# A nanobody against a DUF721 domain protein

A glutamate on one helix of the target sat at the middle of the site, met by a tyrosine, a tryptophan, an arginine and two isoleucines of the starting nanobody. The target was a DUF721 domain-containing protein from Comamonadaceae. Every structure and outcome here was computed, and none has been confirmed by experiment.

Target sequence: MEAPYLAHFAERIGISNSLRIAIDDVLPIGIRAYVKAGPWDEGNWCLLAENNSVAAKLRQLQPTLEAHLRTKGWDIKSTRIKVVKTDNA

Starting nanobody: QVQLQESGGGLVQPGGSLRLSCAASGSTSSILIMGWYRQVPGKERELVATIQDNGRTNFADSARGRFTISRGNAKNTVYLQMNNLKPEDTAVYYCWSISRSRLTERTWGQGTQVTVSS

Co-folded model of the target and the binder:
Amino acid sequence: MEAPYLAHFAERIGISNSLRIAIDDVLPIGIRAYVKAGPWDEGNWCLLAENNSVAAKLRQLQPTLEAHLRTKGWDIKSTRIKVVKTDNA
Amino acid sequence: QVQLQESGGGLVQPGGSLRLSCAASGSTSSILIMGWYRQVPGKERELVATIQDNGRTNFADSARGRFTISRGNAKNTVYLQMNNLKPEDTAVYYCWSISRSRLTERTWGQGTQVTVSS
């Protein structure tokens, strides 16, 4: 593979979806529906929060989420939180 | 720590079918995604199909509708069924995997030649 960053979206999406599943049991049940898998890139994983309140809770949880993933054997470098508002109306 | 072994390549006439197999050994419980790339000489490797540990599959446009990907009983073997083969499908086909413990790296098999020619 001469250009590894030309890896396809399907691989990155697959990794991100699996990471979202892996953290489900450490997310408070009240926010699970508002946390979505976001982009994964070279060990950096983005979590999508549907509003600022969920994002604030996620930021408080980041050390716990990262430790949980590493304890389960996941090779991640970092996580970040992005607010992506969904159209509820 | 995962080893991949392909089989099933060969020469086939246009319109024919082949089934490729990829057997994984070693630390297979950490495998997250398996699949197939192919490479035509002088070109970059291109994705053909993937299968995740939860069974979800994806296909490149060139493969959709003609190829299927499946997993064996032990989930350590992946099959690529290739139907209605065309000369453009001629390539070396590589099995690959991604493990959760090394998400930024792929493990590759040695490749198996598929030649579609009359």

Numbering runs sequentially along each chain, without an antibody scheme. The glutamate was target E11, with G14, I15 and S18 further along the helical face. Nearby, the binder's CDR3 lay against target W40, W74 and D75. Each step altered the baseline, meaning the best design up to that point.

## The glutamate and the binding loops

The model's output for W96Y was improved binding. At the base of CDR3, the tryptophan had only rested against target E11, whereas the tyrosine kept that contact and added a hydrogen bond. A hydroxyl is a good donor to a carboxylate, which probably explained the gain. Y96 entered the baseline.

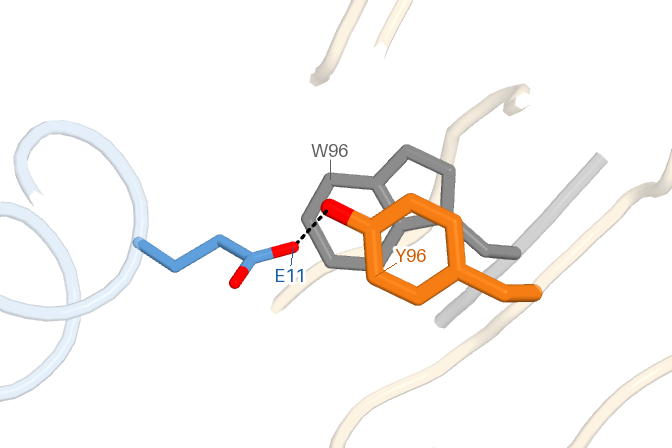
W96Y beside target E11, with the old side chain gray, the new one orange and target residues blue. Throughout, dashed lines are the polar contacts of just the one model drawn; some don't hold up in repeat predictions, and the text doesn't count them.

In simulations of the complex, N54Q+R100K+S101G was predicted to bind more favorably than the baseline. The longer Q54 in CDR2 reached target I21, where asparagine had made no lasting contact. In CDR3, K100 gave up touching target G73 but hydrogen-bonded to the K72 backbone, while position 101 stayed marginal. Credit could not be divided, and all three changes were carried forward.

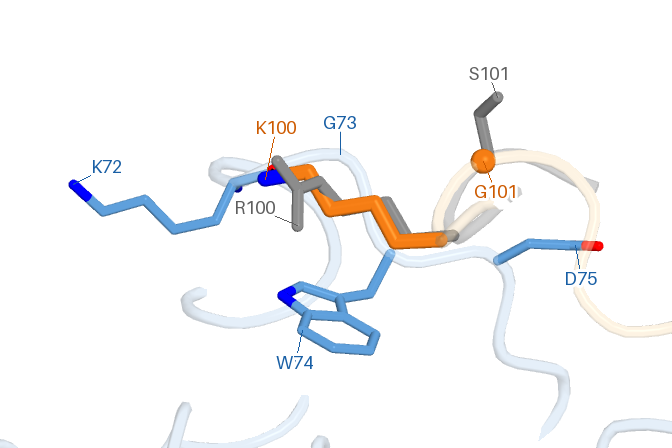
R100K and S101G beside target K72, G73, W74 and D75.

## CDR2 and the helical face

Q52W+I98Y+E105R was predicted to make the binder far less potent, and no reliable complex emerged. Q52 in CDR2 had lain against target G14 and I98 in CDR3 against E11, while binder E105 had no steady partner. Two new aromatic rings may have crowded the helix. The baseline stood.

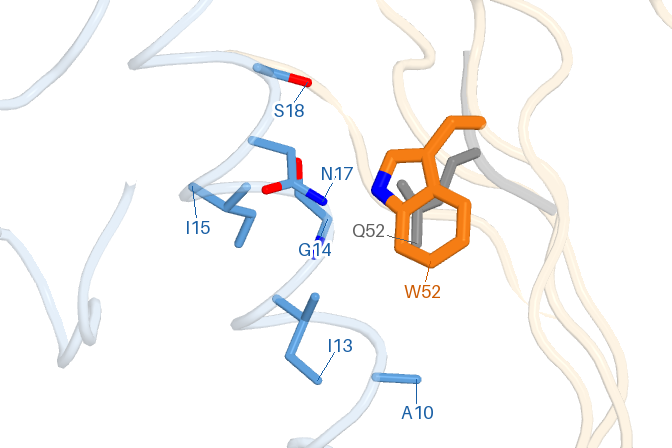
Q52W near target A10, G14, I15 and S18.

Q52F+Q54N+Y96W amounted to a probable large impairment. F52 still covered target G14, but N54 only grazed I21 and W96 lacked the hydrogen bond to E11. Binder I33 and I98 also lost touch with E11. Undoing two earlier changes plausibly contributed, so the phenylalanine could not be judged alone.

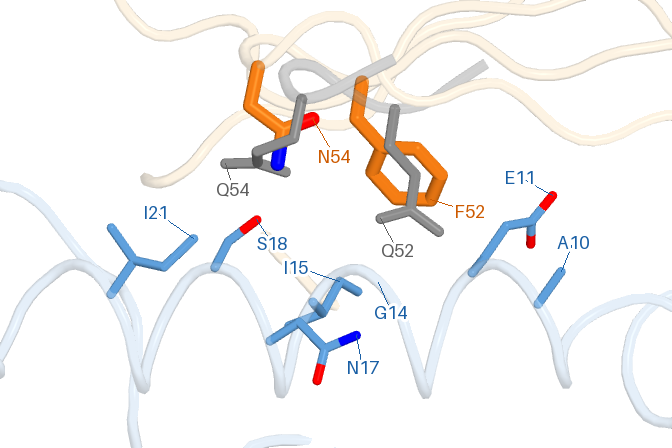
Q52F and Q54N along target E11, G14, S18 and I21.

## The patch around target W40 and W74

For L32D+I33Y+L103D, the model returned greatly impaired binding and no trustworthy pose. In CDR1, L32 had touched target S18 and W74, and I33 had touched E11. L103 in CDR3 had nestled against target I15, W40 and D75. Aspartates would be costly to bury on this largely nonpolar surface, especially beside acidic D75.

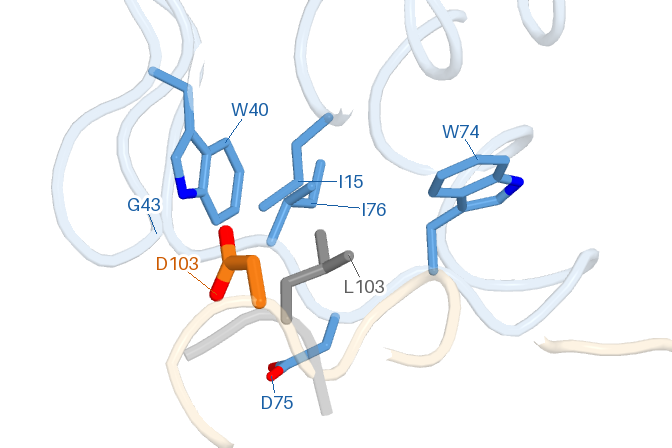
L103D near target I15, W40, W74 and D75, with the variant laid onto the earlier design's pose.

The Q52M+G101M+L103I variant was computed to bind far less favorably than the baseline. M52 stayed on target G14, and M101 remained peripheral. I103 kept the leucine's packing partners but lost its backbone hydrogen bond to target D75. Branching close to the main chain may have disturbed the loop, though the methionines could share the blame.

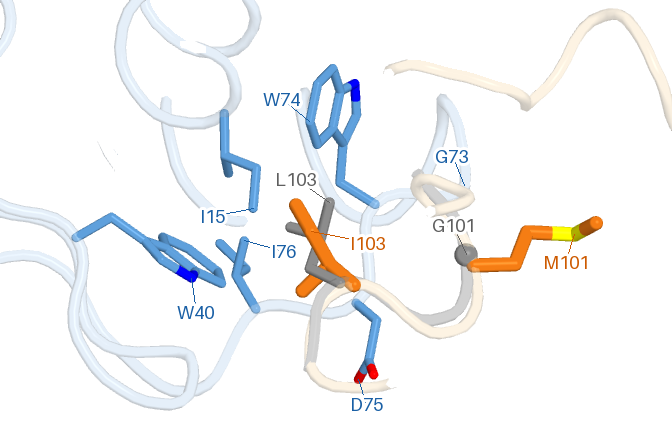
L103I and G101M near target I15, W40, W74 and D75.

I98R+L103R+T104I was expected to leave the binder much less potent, and the complex could not be placed with confidence. Arginines replaced the hydrophobic side chains that had met target E11, I15 and W40, and isoleucine replaced the threonine against E42. Despite the nearby acids, long charged groups may have fitted these spaces poorly.

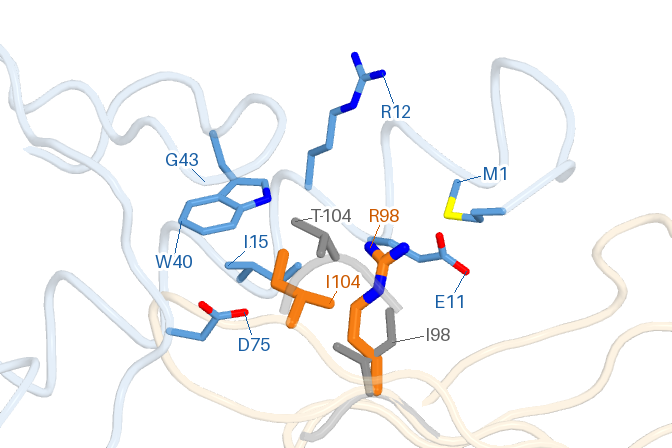
I98R and T104I near target E11, I15 and W40, with the variant laid onto the earlier design's pose.

Q52T+K100W+G101Q came out as a likely severe setback. The short T52 hardly reached target G14, and Q101 gained nothing. W100 spread over target K72, G73 and W74 and kept the main-chain bond with D75, but lost the hydrogen bond to K72. The broader packing apparently did not offset the losses.

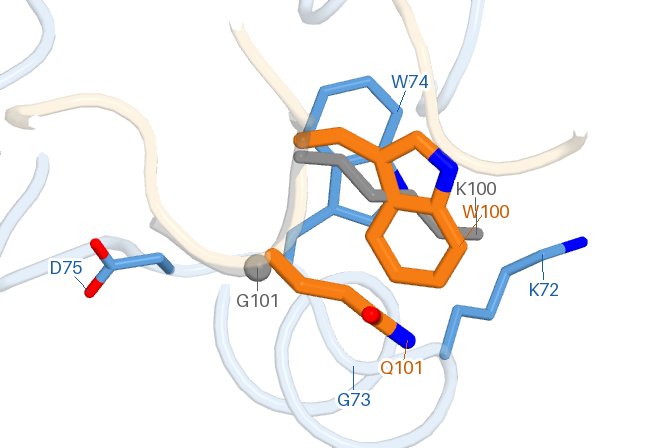
K100W and G101Q beside target K72, G73, W74 and D75.

The model's verdict on L103F was sharply impaired binding. The ring added target L19 and W74 to the leucine's partners, yet the backbone hydrogen bond to D75 disappeared. This lone change suggested that a side chain sized to let the main chain reach D75 mattered more than extra hydrophobic contact.

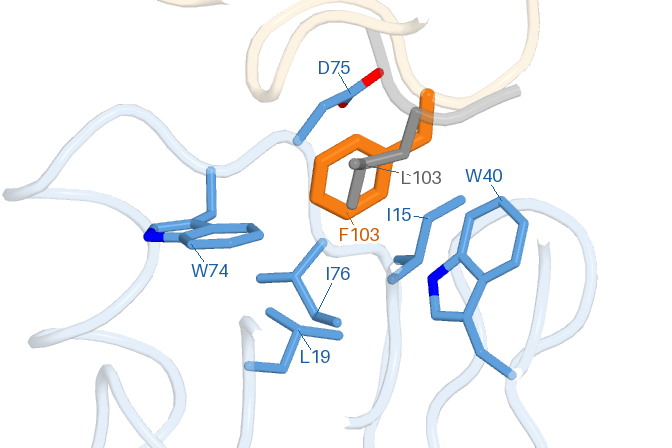
L103F among target I15, L19, W40, W74 and D75.

## The base of CDR3 and CDR1

In simulation, Y96N+I98G+R102S was predicted to bind much less favorably than the baseline, with no dependable pose. Y96 and I98 had both packed against target E11, whereas R102 had only brushed D75. Shrinking the first two probably stripped support from the glutamate and put the hydrogen bond out of reach.

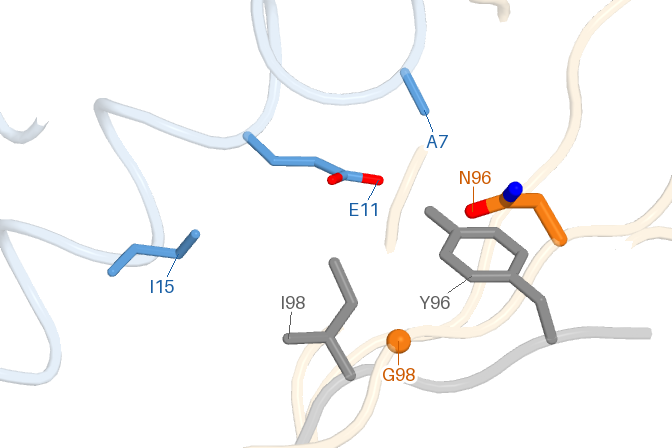
Y96N and I98G near target A7, E11 and I15.

L32Y+G101D+R102H was predicted to lower potency greatly. Y32 added hydrogen bonds to target S18 and the G14 backbone, plus packing on I15, and binder K100 picked up G73. However, binder Q52 and Q54 lost target G14 and I21. The tyrosine may have displaced CDR2, and D101 brought a negative charge near target D75.

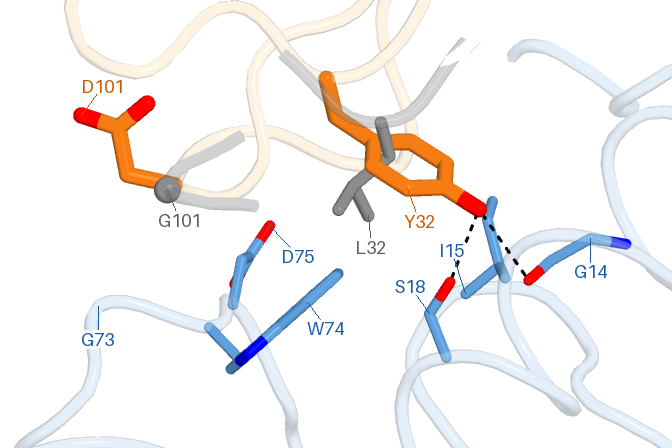
L32Y and G101D near target G14, I15, S18, W74 and D75.

I98Y alone was a probable major impairment. Isoleucine had packed against target E11, but with tyrosine no credible complex formed, perhaps for lack of room. This change would have sufficed to explain the earlier result for Q52W+I98Y+E105R.

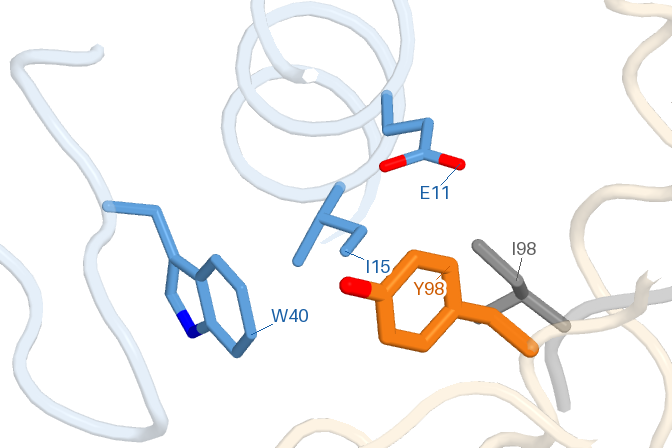
I98Y near target E11, I15 and W40.

## CDR2 and the neighboring loops

The model reported impaired binding for Q52W alone. The indole kept the glutamine's contact with target G14 and extended to A10. A glycine leaves a flat opening on a helix that can suit a ring, but the contacts did not explain why this one fared worse.

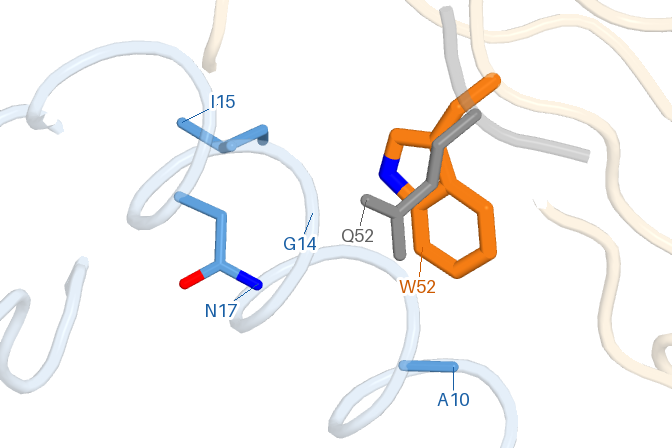
Q52W against target A10, G14, I15 and N17.

The Q54R+K100R+G101Q variant was modelled as binding less favorably than the baseline. R54 still touched target I21, and Q101 remained marginal. R100 kept all the lysine's interactions and added target G73, so the hydrogen bond to K72 was not unique to lysine. Nothing in the contacts accounted for the decline.

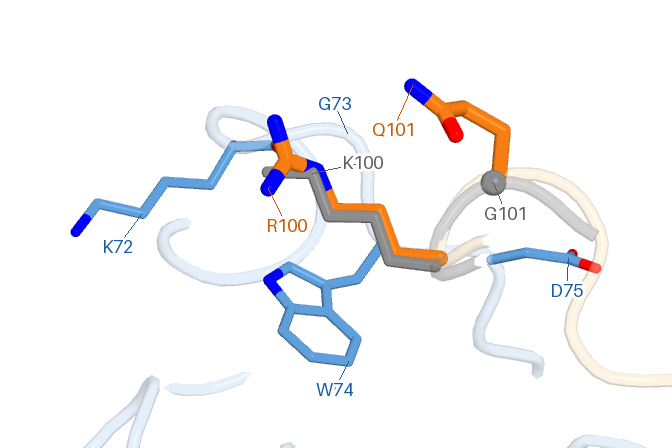
K100R and G101Q beside target K72, G73, W74 and D75.

L32I+I33A+Q52W was expected to make the binder more potent than the baseline. I32 kept target W74 but released S18, and A33 withdrew from E11. W52 now lay across target E11, G14 and I15, and binder Y37 gained packing on E11, although binder N58 and I98 lost their contacts.

Since Q52W alone had been unfavorable, the CDR1 changes probably made room for the ring, with the small alanine the likelier contributor. All three entered the baseline together.

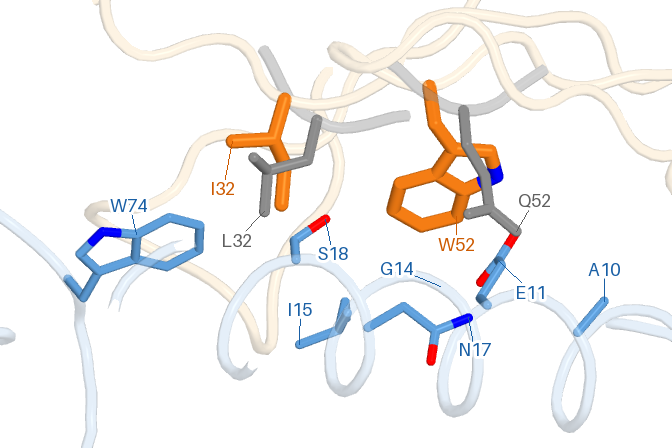
Q52W and L32I near target E11, G14, I15, S18 and W74.

## CDR3 and its surroundings

L103P registered as a probable steep loss. Proline still touched target I15 and W40 but left W74 and D75, and it has no backbone NH to donate. Binder K100 lost its own main-chain bond with D75, and Y37 came away from target E11. A new hydrogen bond from binder D53 to target S18 did not compensate for what looked like a shifted interface.

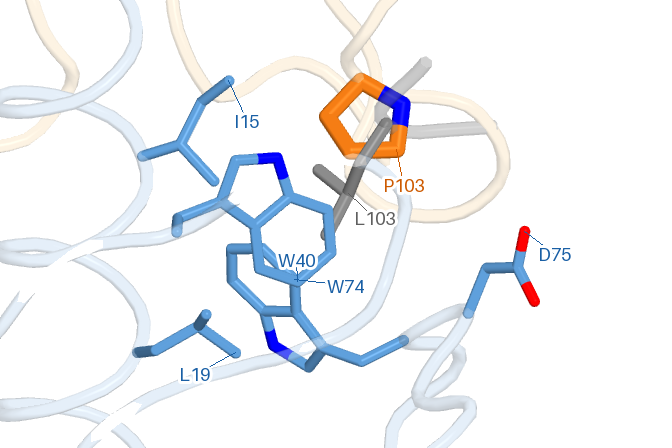
L103P among target I15, L19, W40, W74 and D75.

For I32L+Y96W+K100R, the model gave heavily impaired binding. L32 regained target S18, but W96 and R100 lacked the hydrogen bonds to target E11 and K72, and binder Y37 stopped packing on E11. These reversions could not be separated, though the result agreed with the earlier preference for Y96.

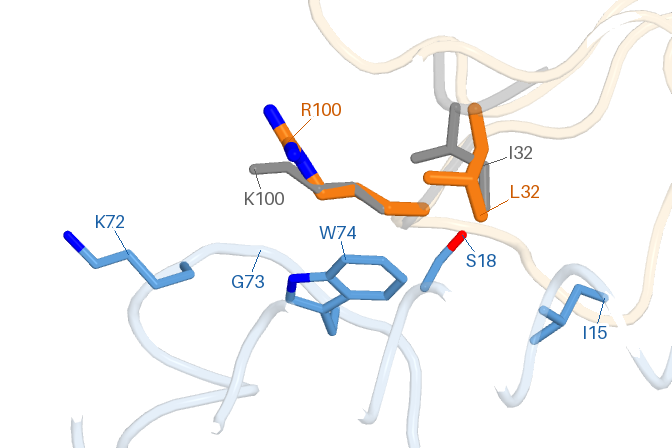
K100R and I32L near target I15, S18, K72 and W74.

In simulations, Y96M+L103V+T104R was computed to bind far less favorably than the baseline. M96 scarcely met target E11, and V103 lost D75, including the backbone bond. R104 left target W40 and formed a salt bridge with D75, but sat close to the like charge of K77. Neither that bridge nor renewed packing of binder I98 on E11 appeared to cover the losses.

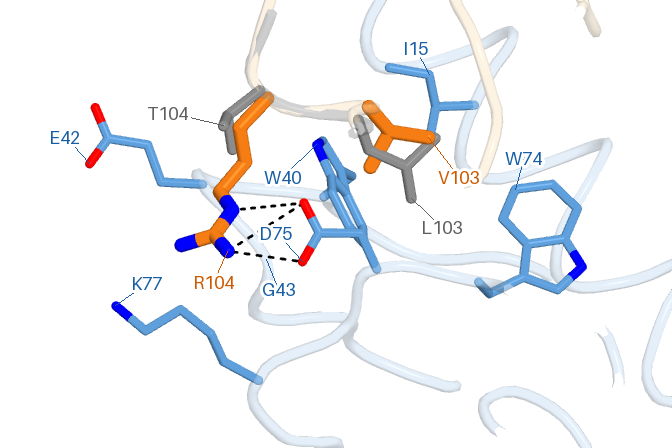
L103V and T104R near target W40, E42, D75 and K77.

I98T was predicted to render the binder far less potent. Neither side chain held a steady target contact in this baseline, and the only loss was between framework L47 and target A7. The contacts explained little, but isoleucine may have supported the shape of CDR3 in a way that the smaller, polar threonine could not.

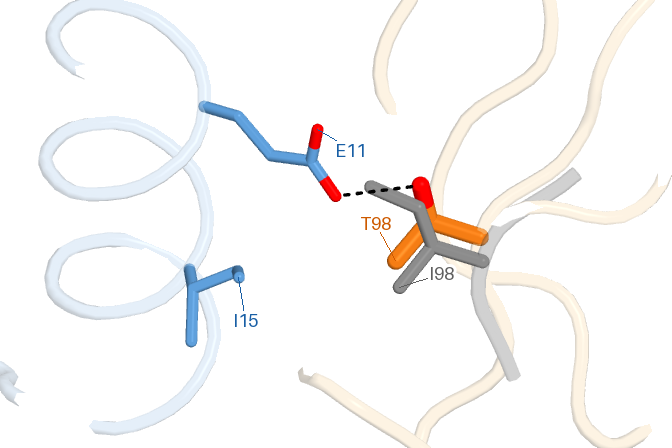
I98T near target E11 and I15.

## What this target asks of a binder

The best design carried L32I+I33A+Q52W+N54Q+W96Y+R100K+S101G. It was predicted to bind far better than the starting nanobody, with a confidently modelled interface.

Final nanobody: QVQLQESGGGLVQPGGSLRLSCAASGSTSSIIAMGWYRQVPGKERELVATIWDQGRTNFADSARGRFTISRGNAKNTVYLQMNNLKPEDTAVYYCYSISKGRLTERTWGQGTQVTVSS

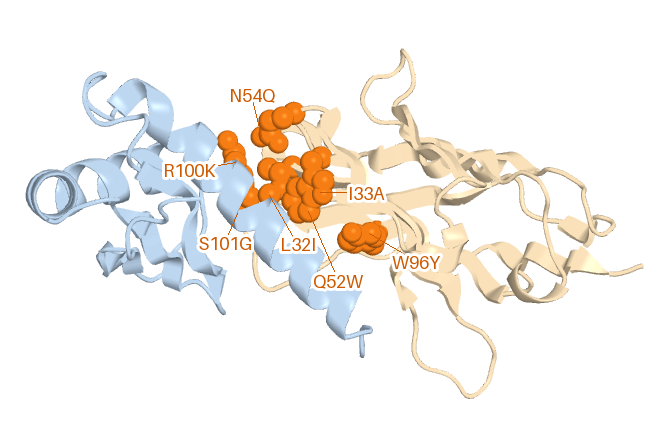
The whole final complex, with the target pale blue, the binder pale orange and side chains that differ from the start as orange spheres.

The predictions favored surrounding target E11 with hydrogen bonds from binder Y37 and Y96 and a salt bridge from R106. Of these, only position 96 was varied, and tyrosine did best. Over target G14 and I15, they favored W52, but only alongside I32 and A33.

At target I15, W40 and W74, the preference was for leucine at binder position 103, which combined hydrophobic packing with a backbone bond to D75. Binder K100 secured the same target loop through the main chain of K72 and D75. Q54 on target I21 and T104 on W40 and E42 covered the edges, though neither was tested alone.

The predictions argued against a ring or proline at binder position 103, and variants with charged or beta-branched residues there also fared poorly. They opposed replacing binder I98, even when it made no steady contact. Added contacts repeatedly failed to help when they came at the cost of the hydrogen bonds to target E11 or D75.